Q: The target is a DUF4258 domain-containing protein from Pseudomonadota, or possibly one domain of it: MIRYDTHAEFQIVRRGIPLAWVEETLASPDETEVKDSKRSFLKCYTERGKMLRVVVRESDPRYVITAYFDRRKPCA

The starting nanobody, numbered sequentially along its chain, is: QVQLVESGGGLVQPGGSLRLSCAASGFSFKRAFMYWVRQAPGKGPEWLSHMIGAGGYTKYTDSVKGRFTISRDNAKNTLYLQMNSLKPDDTAVYYCVAAPFTSPGGEYWGQGTQVTVSS

Predicted starting complex, target first:
């Protein structure tokens, strides 16, 4: 079961990000990164023209820390 | 109903190899956190490796890194563990564990397969 860190689910929904897109990004990412003991999964969403970044704990990937559209990573 | 069935265990000499299989059903295989866990006699469970989604990320504990390889075949809904350079310390029951993304039950365990590494 996907779990969300404190307030993360609320903030993701408030940003207008469907939780289904968080799940799709974890299931079939276009790109992944590791930085500062966190893992990111990235997927292009044409509807928004941007990469969705889903950040999880490196120690336990079931926990979503945050998700947002990353302006630094345009869809190619 | 979630089912996980491990196979491929057995008796092997030190330095040998085995490939474990885990046939999965009852959930979306790509939409799950998948794990291999082993339990040796008198010890707590050791979480060896995991794989997420379509296989975009894998992680291993230090005790098996470089010797064991997790993989999956999404067409067959099957998770694998290739175990090379086996040592007596690898003797354990090996479990396949699934944590589907949306399942309220959390994680599901197979019945396990015995691996014995002995001269």

A: All structures and effects described here are computed, with each predicted complex judged at its interface, and none is measured.

Q: What does the first trial, R31N/A99D/S103Y, do?

A: It is predicted to diminish binding sharply, so the parent sequence stays. In the parent, Arg31 of the binder's CDR1 forms a salt bridge with target Glu23, which neutral asparagine cannot make. Ala99 and Ser103 in CDR3 only graze the target. The variant has no reliable placement, and the three effects cannot be separated.

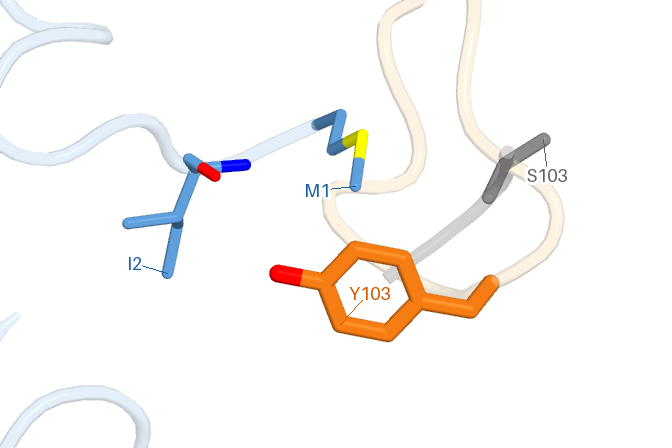
S103Y is overlaid on the parent's pose near target Met1 and Ile2, with the old side chain gray, the new one orange and target residues blue. Dashes in these pictures mark polar contacts in a single prediction; a bond that most other predictions lack is treated as absent in the text.

Q: What about S28T/T102S?

A: Predicted binding is essentially unchanged, and the edits are not kept. Binder position 28 has no lasting contact either way, while Ser102 still brushes target Met1 but no longer Glu23. New contacts from CDR2 to target Val34 and Arg39 bring no net benefit.

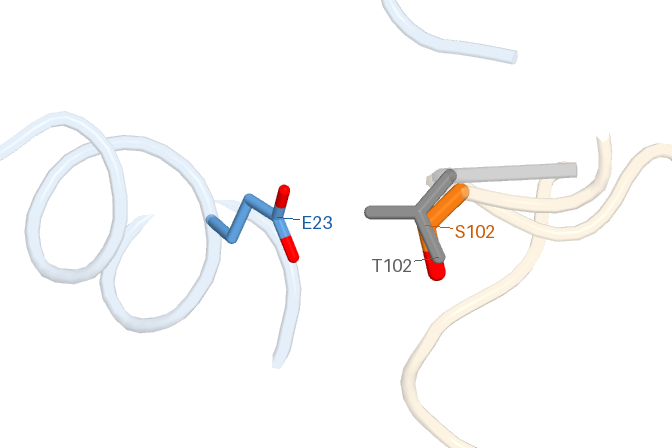
T102S is shown near target Glu23.

Q: How does R31Y/A99D/G105S fare?

A: This variant is far less likely to bind, by the model, and is dropped. Tyrosine gives up the salt bridge to target Glu23, while binder Gly105 had no stable contact to lose. No convincing complex emerges. Both this trial and the first remove Arg31 and introduce Asp99, so either could be responsible.

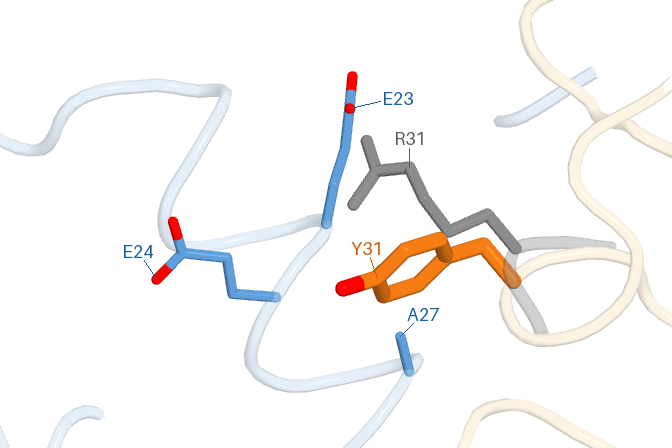
R31Y is overlaid on the parent's pose beside target Glu23, Glu24 and Ala27.

Q: And F33S/Y57K/K59R?

A: Together they are predicted to diminish binding greatly, leaving the placement uncertain and the parent sequence in place. Binder Phe33 rests against target Ile2, Pro61 and Arg62. Binder Tyr57 lies against Arg39 and Phe41 and hydrogen bonds to Glu58, whose backbone also bonds to binder Lys59. Losing both aromatic rings plausibly strips away much of the packing.

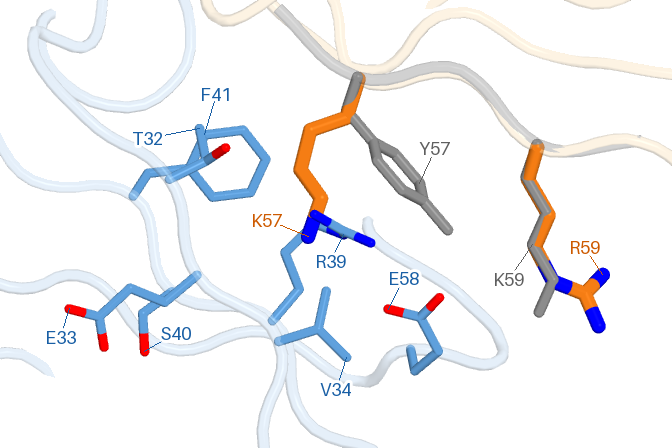
Y57K and K59R are overlaid on the parent's pose near target Val34, Arg39, Phe41 and Glu58.

Q: What happens with Y35Q/A99T?

A: By the model, the nanobody becomes much less likely to bind, so both edits are discarded. Binder Tyr35 lies against target Arg62 and hydrogen bonds to it. Glutamine is polar but lacks the ring, and threonine adds a branch near the same arginine. Either might explain why no dependable pose is found.

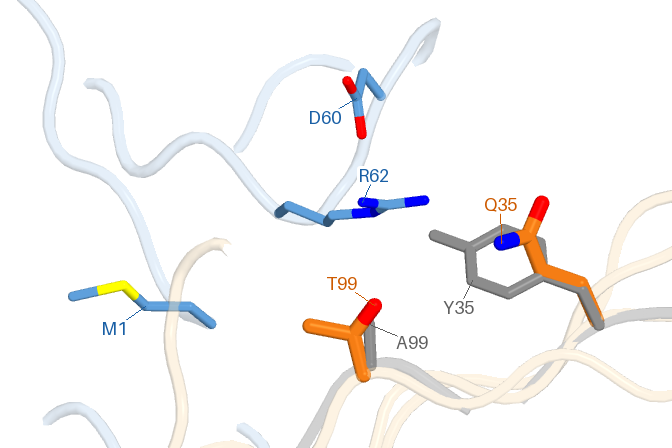
Y35Q and A99T are overlaid on the parent's pose near target Met1, Asp60 and Arg62.

Q: What does F33A do alone?

A: It is predicted to diminish binding severely and is not kept. Alanine's methyl group cannot span target Ile2, Pro61 and Arg62 as the ring does, and the pose becomes unreliable. This single edit suggests that binder Phe33 is an anchor, linking the target's N-terminus with the loop around Pro61.

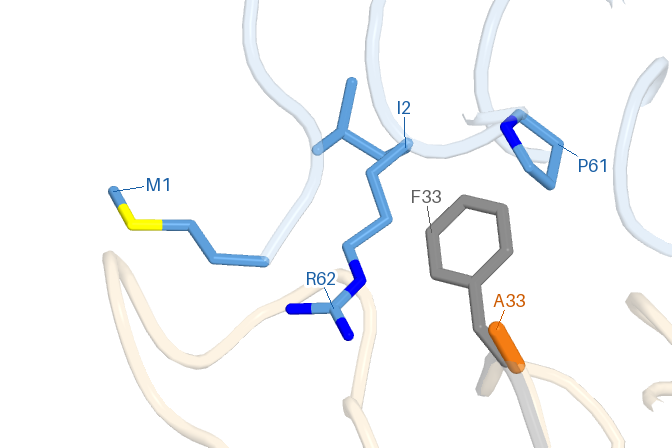
F33A is overlaid on the parent's pose among target Met1, Ile2, Pro61 and Arg62.

Q: How about P100Y/F101V in CDR3?

A: The pair makes binding far less likely, by the model, and the parent sequence stands. Binder Pro100 and Phe101 form main-chain hydrogen bonds with target Met1 and Ile2, respectively. The Phe101 ring also nestles against Ile2, Glu23, Leu26 and Ala27. A reshaped loop or valine's shorter reach could account for the loss of a credible pose.

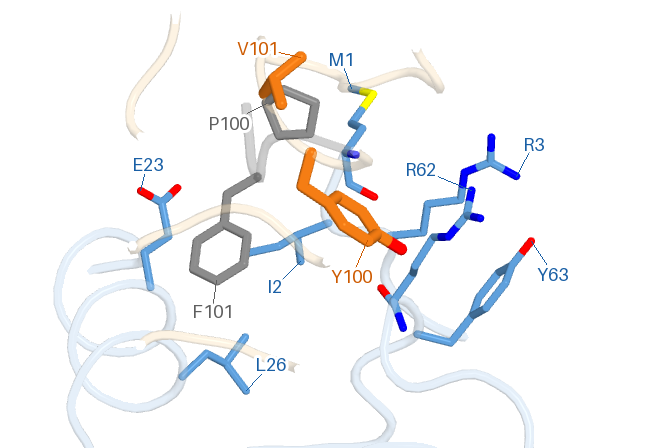
P100Y and F101V are overlaid on the parent's pose near target Met1, Ile2, Glu23, Leu26 and Arg62.

Q: And F101R?

A: Arginine here is predicted to diminish binding drastically, with no trustworthy placement, and is set aside. Although target Glu23 offers an opposite charge, Ile2, Leu26 and Ala27 make this patch largely nonpolar. It probably suits a hydrophobic ring better than a charged group that is costly to bury.

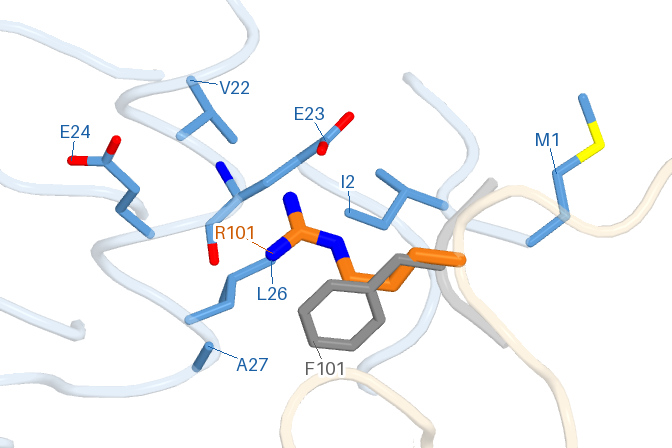
F101R is overlaid on the parent's pose near target Ile2, Glu23, Leu26 and Ala27.

Q: What comes of G56S in CDR2?

A: This edit is predicted to boost binding and joins the parent sequence. Binder Gly56 only skims target Thr32, and serine has no persistent contact, so the contacts do not explain the gain. Serine may restrict the loop's flexibility, but that is conjecture.

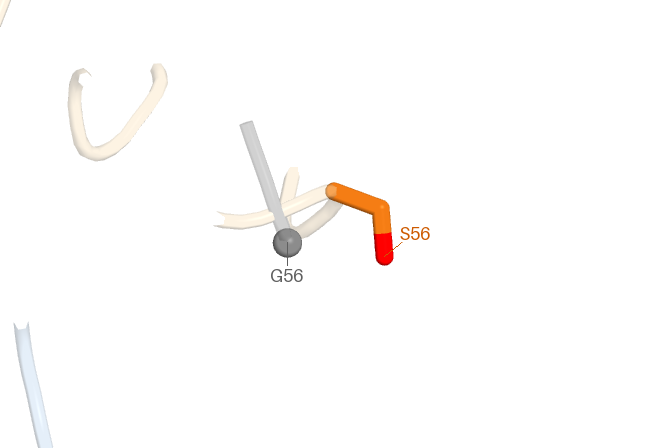
G56S is shown with no target residue close enough to draw.

Q: What is the effect of P100Q?

A: The design is much less likely to bind, by the model, and proline stays. Glutamine could in principle make the same backbone bond to target Met1, yet no reliable complex is predicted. Proline's rigid ring may shape CDR3 so that Phe101 meets its patch.

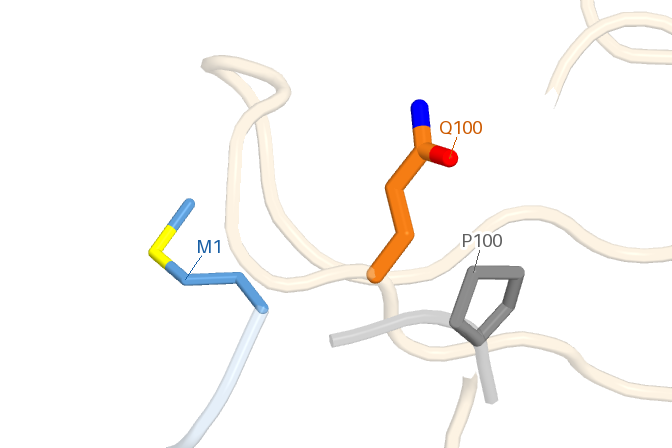
P100Q is shown beside target Met1.

Q: How does R31K/I52V/K59Q compare?

A: The trio is predicted to boost binding and is carried forward. Binder Lys31 gives up the salt bridge to target Glu23 and only brushes Ala27. Val52 keeps isoleucine's packing against target Leu26, Phe41 and Pro61. Gln59 loses lysine's contacts with target Glu58, and binder Tyr57 leaves Pro61. These losses do not explain the gain, and no single edit can be credited, but the salt bridge appears dispensable.

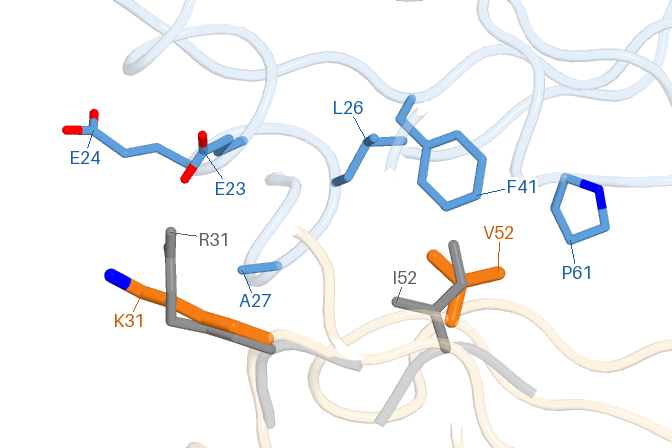
I52V and R31K are shown near target Glu23, Leu26, Ala27, Phe41 and Pro61.

Q: What about P100K/T102S?

A: A steep fall in binding is predicted, with no settled pose, so neither edit is retained. Binder Thr102 only grazes target Met1 and Glu23, and serine was tolerated there earlier. Replacing Pro100, which bonds to the Met1 backbone, is the likelier cause.

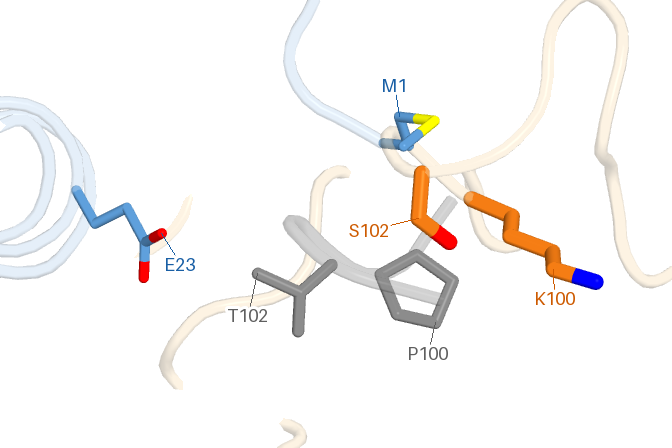
P100K and T102S are overlaid on the parent's pose near target Met1 and Glu23.

Q: And F33N?

A: With asparagine, the nanobody is far less likely to bind, by the model, so phenylalanine remains. A small polar amide seems no better than alanine at covering target Ile2, Pro61 and Arg62, and the placement again becomes uncertain.

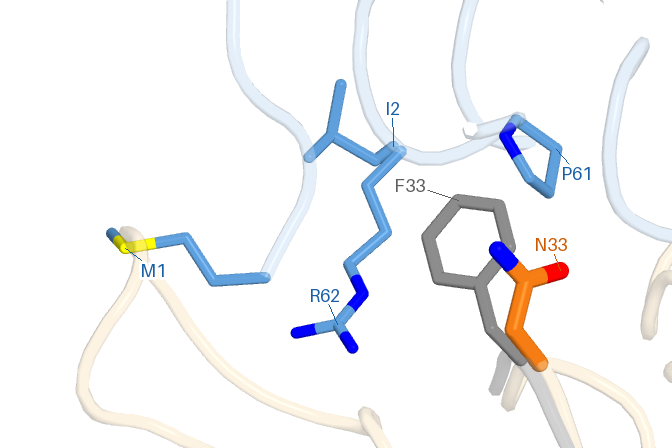
F33N is overlaid on the parent's pose among target Met1, Ile2, Pro61 and Arg62.

Q: What does T102K/E107K do?

A: The nanobody is about as likely to bind as before, by the model, and the edits are not adopted. Its pose changes, however. Binder Glu107 had a salt bridge with target Arg62, whereas Lys107 pairs with Glu9 and hydrogen bonds to the Tyr4 backbone. Lys102 brushes target Phe10 instead of Met1 and Glu23. The similar outcome therefore does not show that the original pose tolerates these charges.

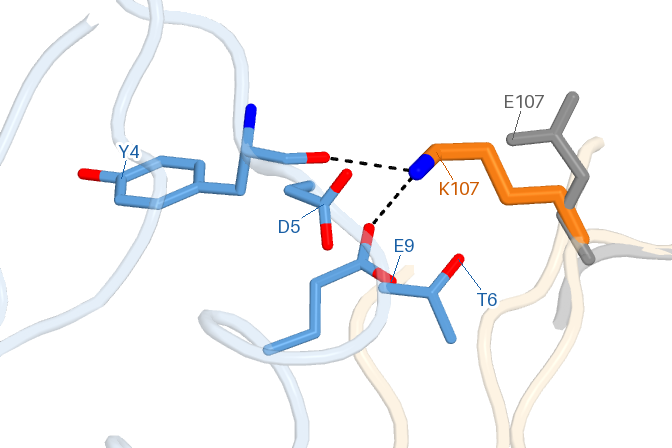
E107K is shown near target Tyr4, Asp5, Thr6 and Glu9, with the old binder overlaid on the new pose.

Q: How does P100E/F101T turn out?

A: It is predicted to diminish binding heavily and is dropped. The variant has no convincing pose after replacing both binder residues that bond to the backbone of target Met1 and Ile2. Threonine is also probably too small and polar to cover Leu26 and Ala27. The result agrees with the earlier single edits at both positions.

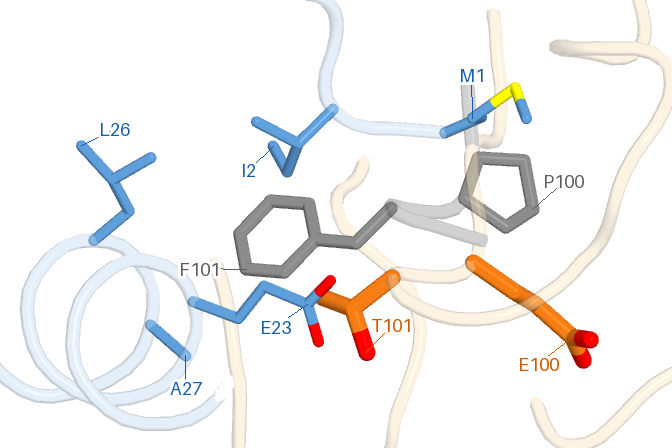
P100E and F101T are shown near target Met1, Ile2, Glu23, Leu26 and Ala27.

Q: What about S56F/A99E?

A: This variant is more likely to bind, by the model, and becomes the parent sequence. Binder Ser56 by now touches target Pro29, and phenylalanine extends that contact along Asp30, Glu31 and Thr32. Where Ala99 simply rested against target Arg62, glutamate forms a salt bridge with it and hydrogen bonds to the Met1 backbone. Its extra length may matter, since both Asp99 variants fared poorly, though they carried other edits.

Elsewhere, binder Gly53 gains a main-chain bond to target Leu26, and Tyr57 regains Pro61 and bonds to the Glu58 backbone. Binder Tyr35 loses its bond to Arg62, and Val52 leaves Leu26 and Phe41. Either edit, or both, could supply the gain.

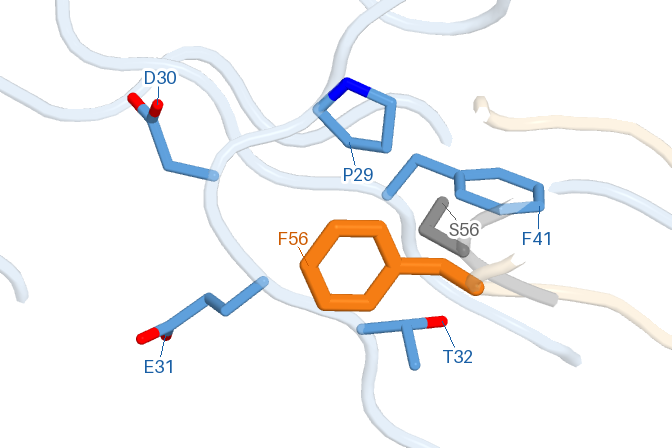
S56F is shown beside target Pro29, Asp30, Glu31, Thr32 and Phe41.

Q: And K31Y?

A: Tyrosine is predicted to boost binding and is kept. Binder Lys31 only skimmed target Ala27, while the ring lies against Glu23, Glu24 and Ala27. Covering this helix seems more useful than simply offering its glutamates a positive charge. Tyr31 also appeared in the unfavorable R31Y/A99D/G105S variant, so the companion edits or the different parent probably explain that result.

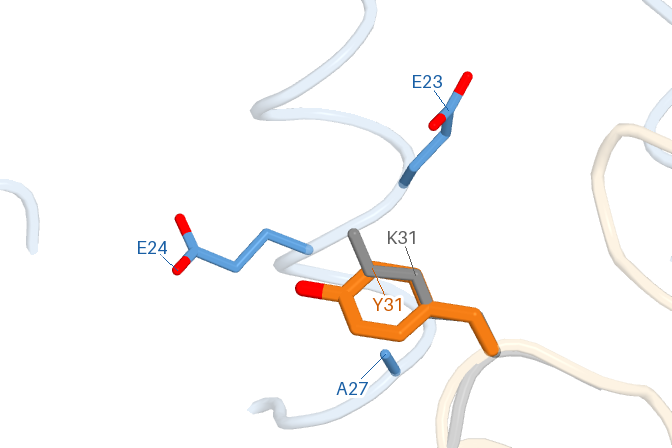
K31Y is shown beside target Glu23, Glu24 and Ala27.

Q: Which design is best overall?

A: The one carrying R31Y/I52V/G56F/K59Q/A99E, which has a confidently predicted interface and is far more likely to bind than the start, by the model: QVQLVESGGGLVQPGGSLRLSCAASGFSFKYAFMYWVRQAPGKGPEWLSHMVGAGFYTQYTDSVKGRFTISRDNAKNTLYLQMNSLKPDDTAVYYCVAEPFTSPGGEYWGQGTQVTVSS

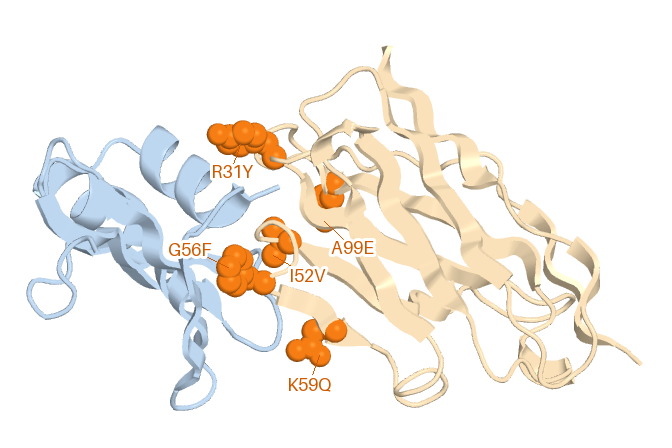
The final complex shows the target in pale blue, the binder in pale orange and the side chains that differ from the start as orange spheres.

Q: What does this target want from a binder?

A: The predictions favor aromatic rings spread over its surface. Binder Phe33 covers target Ile2, Pro61 and Arg62, while Phe101 covers Ile2 and the helix at Glu23, Leu26 and Ala27, probably positioned by Pro100. Tyr31 adds packing on that helix. Phe56 along target Pro29 to Thr32 and Tyr57 against Arg39, Phe41, Glu58 and Pro61 extend the interface, though neither was tested alone.

Around these rings, the favored design has a compact hydrophobic Val52 on target Pro61, Glu99 paired with Arg62, and Gln59 now hydrogen bonding to Glu58. The backbones of binder Gly53, Ala54 and Phe101 bond to target Leu26, Ala27 and Ile2, respectively.

The predictions argue against small or polar residues at binder position 33, against replacing Pro100, and against charged or smaller residues at 101. Asp99 and the loss of Tyr35 or Tyr57 also warrant caution, although that evidence comes only from combined edits.